A phenylalanine flanked by two leucines marks one end of a helical surface on the target, a bacterial SAM-dependent methyltransferase. The mutants below are a ranked series of variants of a 63-residue, three-helix minibinder directed at this protein. All structures and effects described here are computed predictions, and no binding has been measured.

Target sequence: MRNIKSVADVLAGRKRDRLSDLGYRLMSGAIKAADLFLNYSAKNFQTLLLQPGQTVIDYGCGPGRYVPMAARAVGPHGKVFAVDIHPLAVAKVNRIIKAKRLVNVEAVQIDGYRTPLEKEIADVIYALEMFHMVKQPGELLQEFARLLKKEGVLLMGDGHQSRDETITKIEDSGALIVFGQTDKYVRCRRA

Starting binder sequence: NPIYDELMAMFDRVMAGDQEFAEENFQRFLDLFIELLLAAKTSPDSKEGFFGIEEAIDQALDQ

This is the structural model for those sequences.
């Protein structure tokens, strides 16, 4: 059998939740197509309500669809860390940074759940379309708790899983407390 | 390449401003996009088509 007959097979990768290069191109293209056909990214970004001066982490940033908008929203006294495990994502964000001269953005490639950033650096972490694919959610949520400032907020989207499953994974971790939600994501703070 | 031709026809119609078509046909576009990508693994013609539609989308988004 030729072996790749489904989207799941195309998306499979060899490391922690990492998509294959082919899977990344598919995911990236799908995001871009949704933006073109549906104006999807701009509508979703408006719900994050980022504020001037904040330090934010765009976790699982993909092709960087939120990066320019986040850079504008936090302003010259804020900071955006665009974090992804996939080297193609980081390369794309670096091209965006250069092309748009974004002085308040840094692309960060990771290889596991640990992010090479200081504890308590982030006012906001948003991870909107990836949680359903995370094989070790407890490890990820502990890292988010480490990265968040005491009053910082995690905005976690469901992806393709139910809201109940998202909340259950978060509560089972013990690292974060769910304190609110919208139709697009849950809001979490440090336990 | 008939998959590429259909994808480009849909893309052109969206770029012409037909938002009702865009909303009604996004899923079909995505299904064909996946099919072209899968065909690109074994077909140089499909691979060239996939890069072509990918570039067209990038240019439309001004990235």
């Amino acid at each position: 059998m030729r072996n790749i007959k489904s989207v799941a097979d195309v998306l499979a990768g060899r490391k922690r939740d990492r998509l294959s290069d082919l899977g990344y191109r598919l995911m990236s293209g799908a995001i871009k197509a949704a933006d073109l056909f549906l104006n999807y990214s701009a509508k979703n970004f408006q719900t994050l309500l980022l504020q001037p001066g904040q330090t934010v982490i765009d976790y699982g940033c993909g092709p960087g669809r939120y990066v320019p908008m986040a850079a504008r929203a936090v302003g010259p006294h804020g900071k955006v860390f665009a974090v992804d495990i996939h080297p193609l994502a980081v390369a794309k964000v670096n091209r965006i940074i250069k092309a748009k001269r974004l002085v308040n953005v840094e692309a960060v490639q990771i290889d596991g759940y640990r992010t090479p950033l200081e504890k308590e650096i982030a006012d906001v972490i948003y991870a909107l379309e990836m949680f359903h694919m995370v094989k070790q959610p407890g490890e990820l949520l502990q890292e988010f708790a480490r990265l968040l400032k005491k009053e910082g907020v995690l905005l976690m989207g469901d992806g393709h899983q139910s809201r109940d499953e998202t909340i259950t994974k978060i509560e089972d971790s013990g690292a974060l407390i769910v304190f609110g939600q919208t139709d697009k994501y849950v809001r979490c703070r440090r336990a | 390449n008939p998959i590429y031709d259909e994808l480009m026809a849909m893309f052109d119609r969206v770029m012409a401003g037909d938002q009702e078509f865009a909303e009604e046909n996004f899923q079909r576009f995505l299904d064909l996009f996946i099919e072209l990508l899968l065909a690109a693994k074994t077909s140089p013609d499909s691979k060239e088509g996939f890069f072509g539609i990918e570039e067209a989308i990038d240019q439309a988004l001004d990235q």

Each mutant is built on and compared with the template, the best design up to that point. Mutations always refer to the binder. The first template is the starting design, which the prediction cannot place reliably on the target.

E23I+L30Y+L37V changes three residues of helix 2, none of which has an assignable partner in the template. Predicted affinity decreases. The placement of the mutant is also uncertain, so contacts cannot explain the difference.

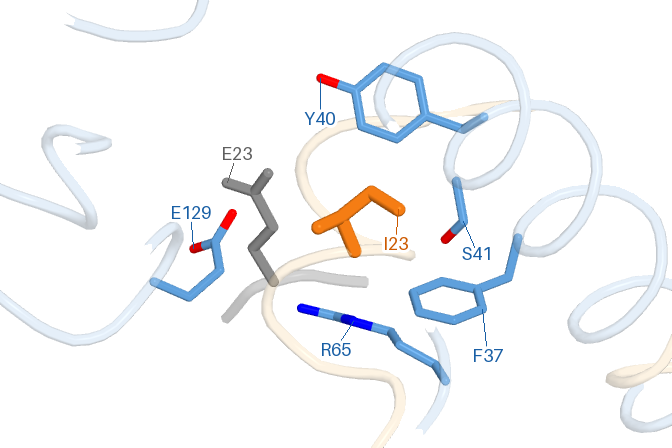
E23I, with the old binder laid onto the new pose, shows the old side chain in gray, the new one in orange, and target residues including Phe37, Tyr40 and Arg65 in blue. Only one of the repeated predictions is pictured each time, with dashes for its possible hydrogen bonds; only those that persist from model to model count as bonds in the text.

D58Y puts an aromatic ring in place of a helix 3 aspartate whose contacts are likewise undefined. This mutant comes out behind in the prediction. No dependable binding mode emerges, and the aspartate is retained.

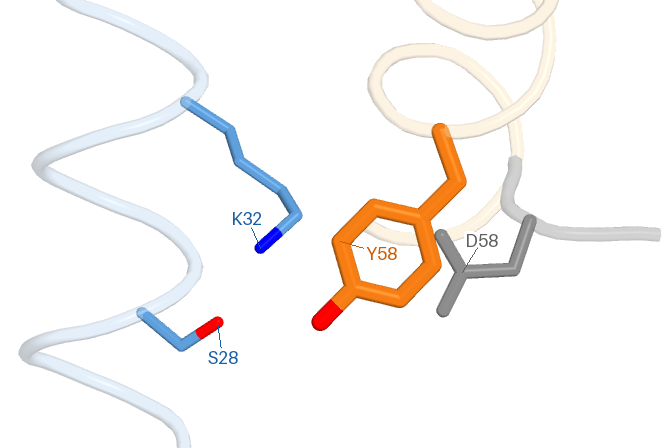
D58Y is shown with target Ser28 and Lys32.

E23F replaces the helix 2 glutamate alone, again with no known partner to lose. Predicted affinity is lower, and the complex remains ill defined. Neither mutant with a hydrophobic residue here improves on the template, although only this one isolates the position.

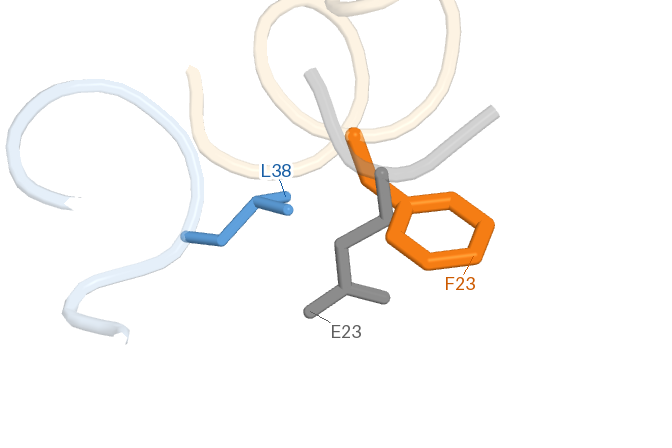
E23F is shown with target Leu38.

V14F enlarges a helix 1 valine that has no assigned contacts. The mutant underperforms in silico. With neither design reliably docked, no structural cause can be given.

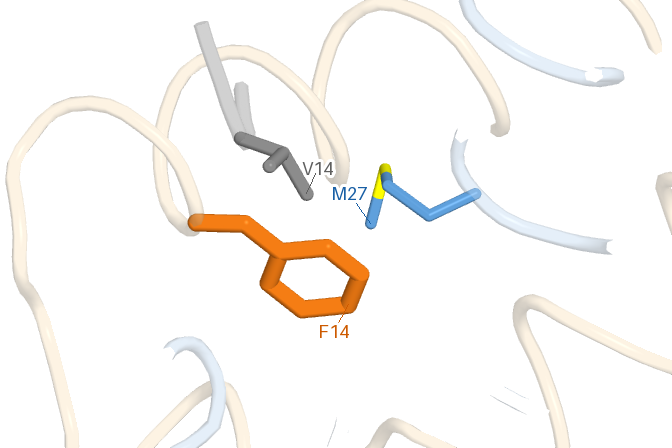
V14F is shown with target Met27, with the old binder laid onto the new pose.

I57L exchanges a helix 3 isoleucine, also without defined partners, for its isomer. Predicted affinity increases, and the binder now takes up a well-defined position, with Leu57 against target Lys32. Leucine branches farther from the backbone and generally suits a helix better than isoleucine, which may help helix 3 settle against the target. I57L is carried forward.

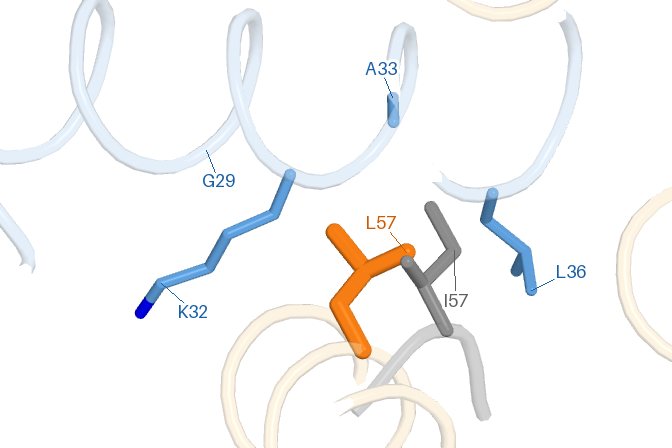
I57L is shown with target Gly29, Lys32, Ala33 and Leu36.

F26V+L37Y+D58E alters three interface residues of this new template. In helix 2, Phe26 lies against target Ala33, Ala34, Phe37 and Leu38, and Leu37 meets target Leu22 and Leu26. In helix 3, Asp58 forms a salt bridge with target Lys32. The combination is expected to reduce affinity, and the defined binding mode is lost. Valine may be too short to cover the patch beneath the phenylalanine ring, but the three effects cannot be separated.

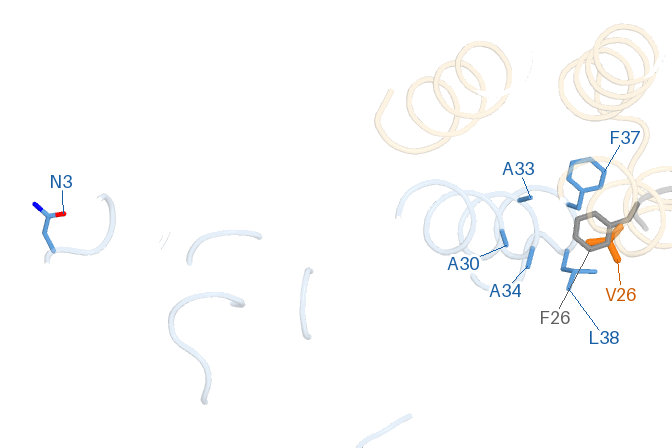
F26V is shown with target residues including Ala33, Ala34, Phe37 and Leu38.

K41Q removes the charge from a residue near the end of helix 2, where the lysine rests on target Leu22. Predicted affinity is much higher. Gln41 only grazes that leucine, while binder Leu61, at the other end of the interface, gains a contact with target Arg65. A neutral amide may be easier to accommodate than a cation beside this lysine- and arginine-rich stretch of the target, though the local contacts do not account for so large an effect. K41Q joins the template.

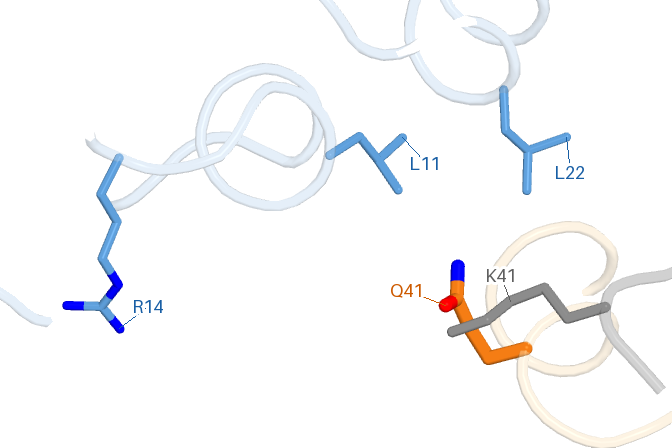
K41Q is shown with target Leu11, Arg14 and Leu22.

F50S substitutes a small polar residue for a helix 3 phenylalanine in marginal contact with target Arg25. Predicted affinity decreases sharply, and the binder can no longer be placed with confidence. So light a contact hardly explains the loss. The ring may also support the helical bundle or shield neighbouring nonpolar surface.

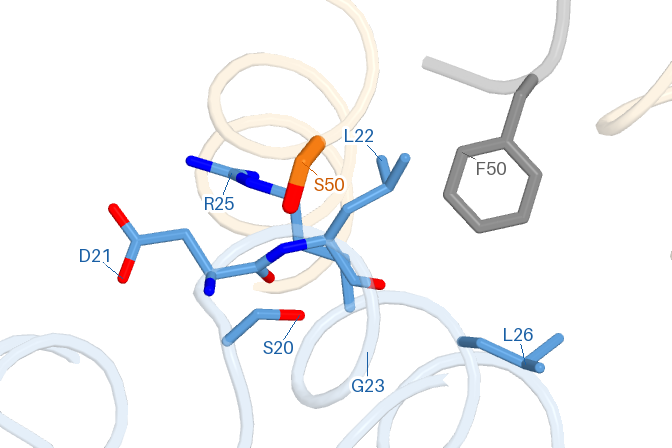
F50S, laid onto the template's pose, is shown with target residues including Leu22, Arg25 and Leu26.

M15F+A22Y+I34D spans helices 1 and 2. In the template, Met15 contacts target Leu36, Ala22 sits against target Phe37, and Ile34 brushes target Val7 and Leu26. The mutant comes out far behind in the prediction and has no settled orientation. Crowding by the two new rings and a carboxylate in nonpolar surroundings are both plausible causes.

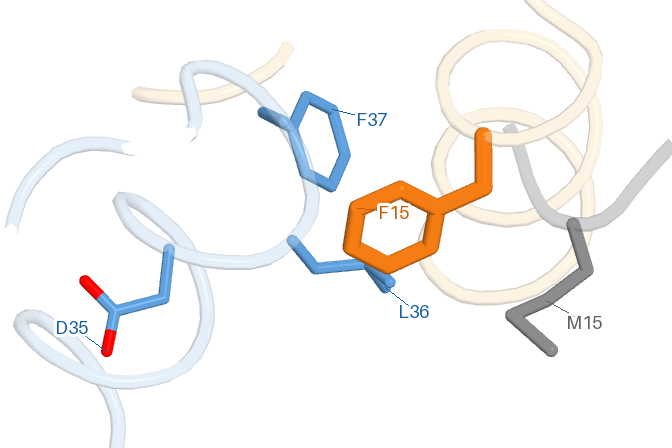
M15F, laid onto the template's pose, is shown with target Asp35, Leu36 and Phe37.

F26A+T42D+L57V removes the ring covering target Ala33, Ala34, Phe37 and Leu38, charges a helix 2 position with no persistent target contact, and shortens the leucine beside target Lys32. Predicted affinity is much lower, with no reliable docking. Lost hydrophobic packing is a likely contributor. This agrees with the earlier F26V combination, although neither mutant tests binder position 26 alone.

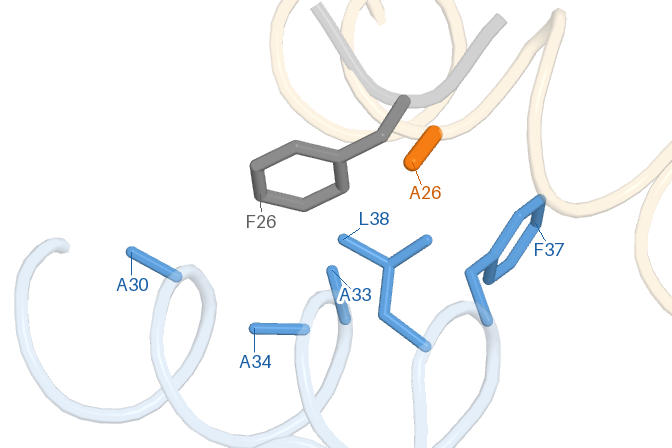
F26A is shown with target Ala30, Ala33, Ala34, Phe37 and Leu38.

F11A+F33I+E54G changes one residue in each helix. Binder Phe11 touches target Leu36, binder Phe33 lies over target Leu26 and Gly29, and binder Glu54 pairs with target Arg25. The mutant underperforms by a wide margin in silico, and its interface cannot be assigned. It gives up two rings and a salt bridge and places a flexible glycine in a helix, any of which could matter.

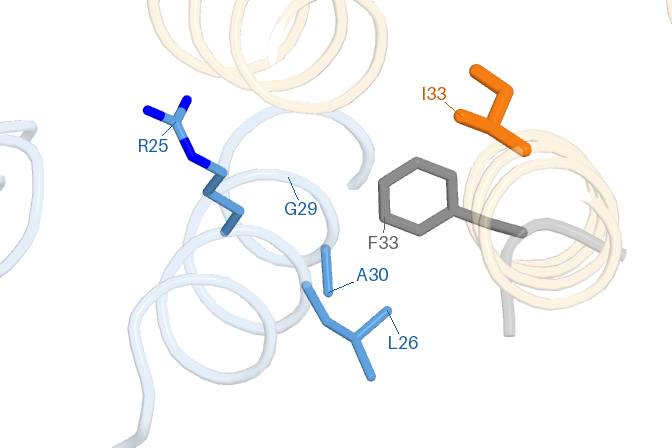
F33I, laid onto the template's pose, is shown with target Arg25, Leu26, Gly29 and Ala30.

L37G deletes the helix 2 side chain that meets target Leu22 and Leu26. The mutation is expected to enhance affinity. Gly37 makes only faint contact with those leucines, and binder Glu23 loses its contact with target Leu38, so added packing does not explain the gain. The leucine may have fitted awkwardly, with its removal letting the helices adjust. L37G is carried forward.

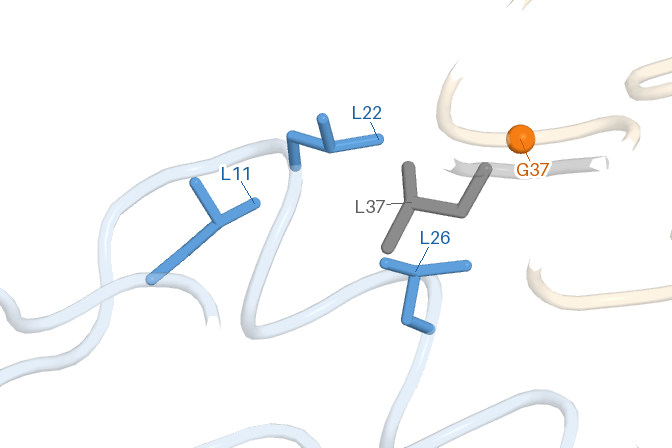
L37G is shown with target Leu11, Leu22 and Leu26.

D31Y+F33H+D58W replaces Asp31 of helix 2, which has no stable target partner, Phe33, which covers target Leu26 and Gly29, and Asp58, which now forms salt bridges with target Lys32 and Lys92. Predicted affinity decreases greatly. Tyr31 makes no lasting contact, His33 keeps the partners of the phenylalanine, and Trp58 lies against target Lys32, Pro63 and Lys92 without pairing their charges. Binder Leu57 gains target Gly29, while binder Leu61 loses target Arg65. The missing salt bridges and the more polar ring at position 33 are the likeliest liabilities.

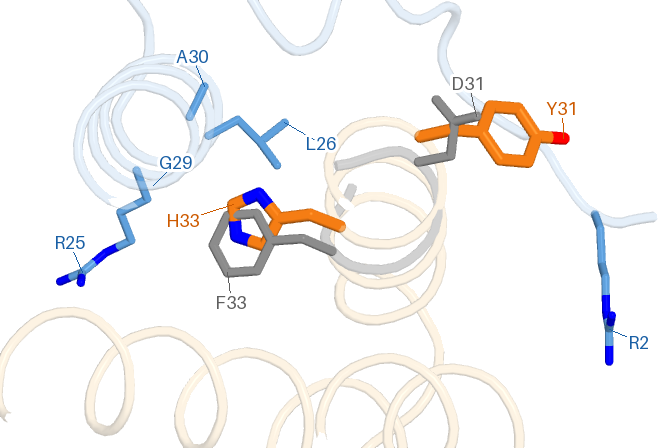
F33H and D31Y are shown with target Arg2, Arg25, Leu26, Gly29 and Ala30.

V14K+F33N+G37L alters the valine resting on target Leu36 and Phe37, the ring over target Leu26 and Gly29, and the glycine near target Leu22 and Leu26. This set is expected to reduce affinity substantially. Lys14 keeps the valine's neighbours but brings a charge to them, Asn33 only skims target Gly29, and Leu37 contacts target Leu22, Arg25 and Leu26. Binder Gln19 gains a hydrogen bond to the backbone of target Phe37, and binder Glu23 regains target Leu38. Target Leu26 picks up binder Ile34 but loses binder Phe50. Polar groups on nonpolar patches probably outweigh the added contacts, and the restored leucine may also contribute.

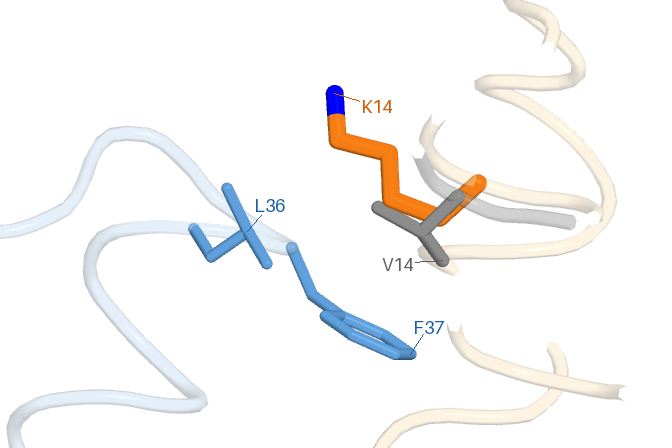
V14K is shown with target Leu36 and Phe37.

V14M+L57I+L61Y changes the same valine, the leucine beside target Lys32, and Leu61 of helix 3, which contacts target Lys32, Asp35, Leu36 and Arg65. Predicted affinity is far lower. Ile57 touches target Lys32 and Ala33, and Tyr61 gains a hydrogen bond to target Asp35 but loses Arg65. Binder Phe11, Met14 and Met15 all leave target Leu36 and lie against target Phe37, which loses binder Ala22 and forms a backbone hydrogen bond with binder Gln19. The pattern suggests a shift of helix 1 that the new hydrogen bonds do not repay, but no single mutation can be blamed.

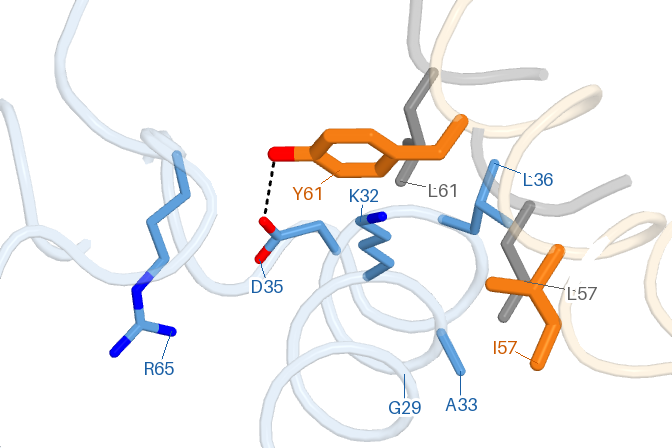
L61Y and L57I are shown with target residues including Lys32, Ala33, Asp35, Leu36 and Arg65.

G37F installs a ring where the helix 2 glycine lightly touches target Leu22 and Leu26. Predicted affinity is essentially unchanged. The new phenylalanine contacts target Val10, Leu22 and Leu26, while binder Gln41 loses target Leu22, so gains and losses may cancel. Because phenylalanine matches glycine and leucine trails it, size alone does not govern this position. The template keeps Gly37.

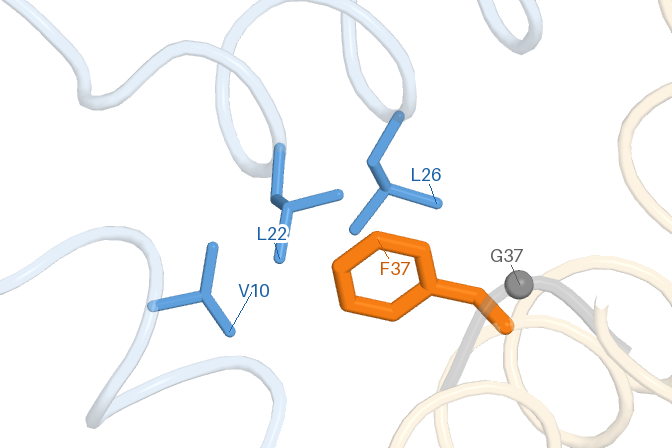
G37F is shown with target Val10, Leu22 and Leu26.

F11I+F26Y+F51E replaces three binder phenylalanines. Phe11 contacts target Leu36, Phe26 covers target Ala33, Ala34, Phe37 and Leu38, and Phe51 of helix 3 just reaches target Arg25. The mutant comes out ahead in the prediction. Ile11 and Tyr26 preserve the earlier packing, Tyr26 adds a hydrogen bond to the backbone of target Ala30, and Glu51 remains in slight contact with target Arg25. Binder Met10 gains target Phe37 and binder Leu57 gains target Gly29, while binder Met15 loses target Leu36. Binder Asp62 trades a salt bridge with target Lys92 for a backbone hydrogen bond to target Lys100. The tyrosine hydroxyl and an extra negative charge near a basic surface may both help, although neither is tested alone. All three mutations are kept.

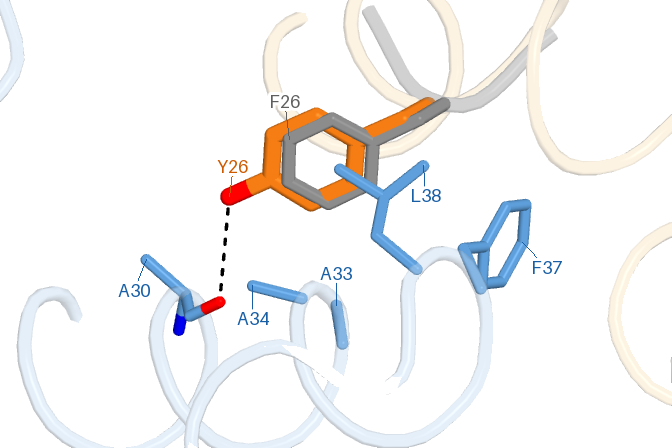
F26Y is shown with target Ala30, Ala33, Ala34, Phe37 and Leu38.

The best design of the series is therefore F11I+F26Y+L37G+K41Q+F51E+I57L. Its predicted affinity is far higher than that of the starting binder, and its interface is modelled with confidence.

Final binder sequence: NPIYDELMAMIDRVMAGDQEFAEENYQRFLDLFIELGLAAQTSPDSKEGFEGIEEALDQALDQ

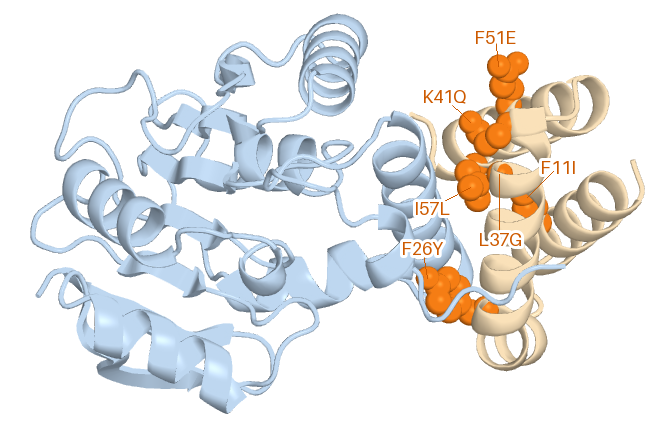
The final complex is shown with the target in pale blue, the binder in pale orange, and side chains that differ from the start as orange spheres.

The predictions favor a binder that covers the nonpolar face of the target helix and pairs with the basic residues alongside it. At the centre, the small target residues Gly29, Ala30, Ala33 and Ala34 leave room for aromatic rings, supplied by binder Tyr26, Phe29 and Phe33, with the tyrosine also bonding to the target backbone. Target Leu36 and Phe37 are surrounded by nonpolar side chains at binder positions 10, 11, 14, 22, 60 and 61, and binder Leu30 and Ile34 meet target Val7. Acidic residues at binder positions 54 and 58 complement target Arg25, Lys32 and Lys92. Single mutations give the clearest preferences: leucine over isoleucine at binder position 57, glutamine over lysine at 41, and phenylalanine over serine at 50, while position 37 accepts glycine or phenylalanine. On the less direct evidence of combined mutations, the predictions disfavor shrinking the binder's rings at 26 and 33, placing polar or charged groups at 14, 33 or 34, enlarging 22 or 61, and removing the carboxylates at 54 and 58.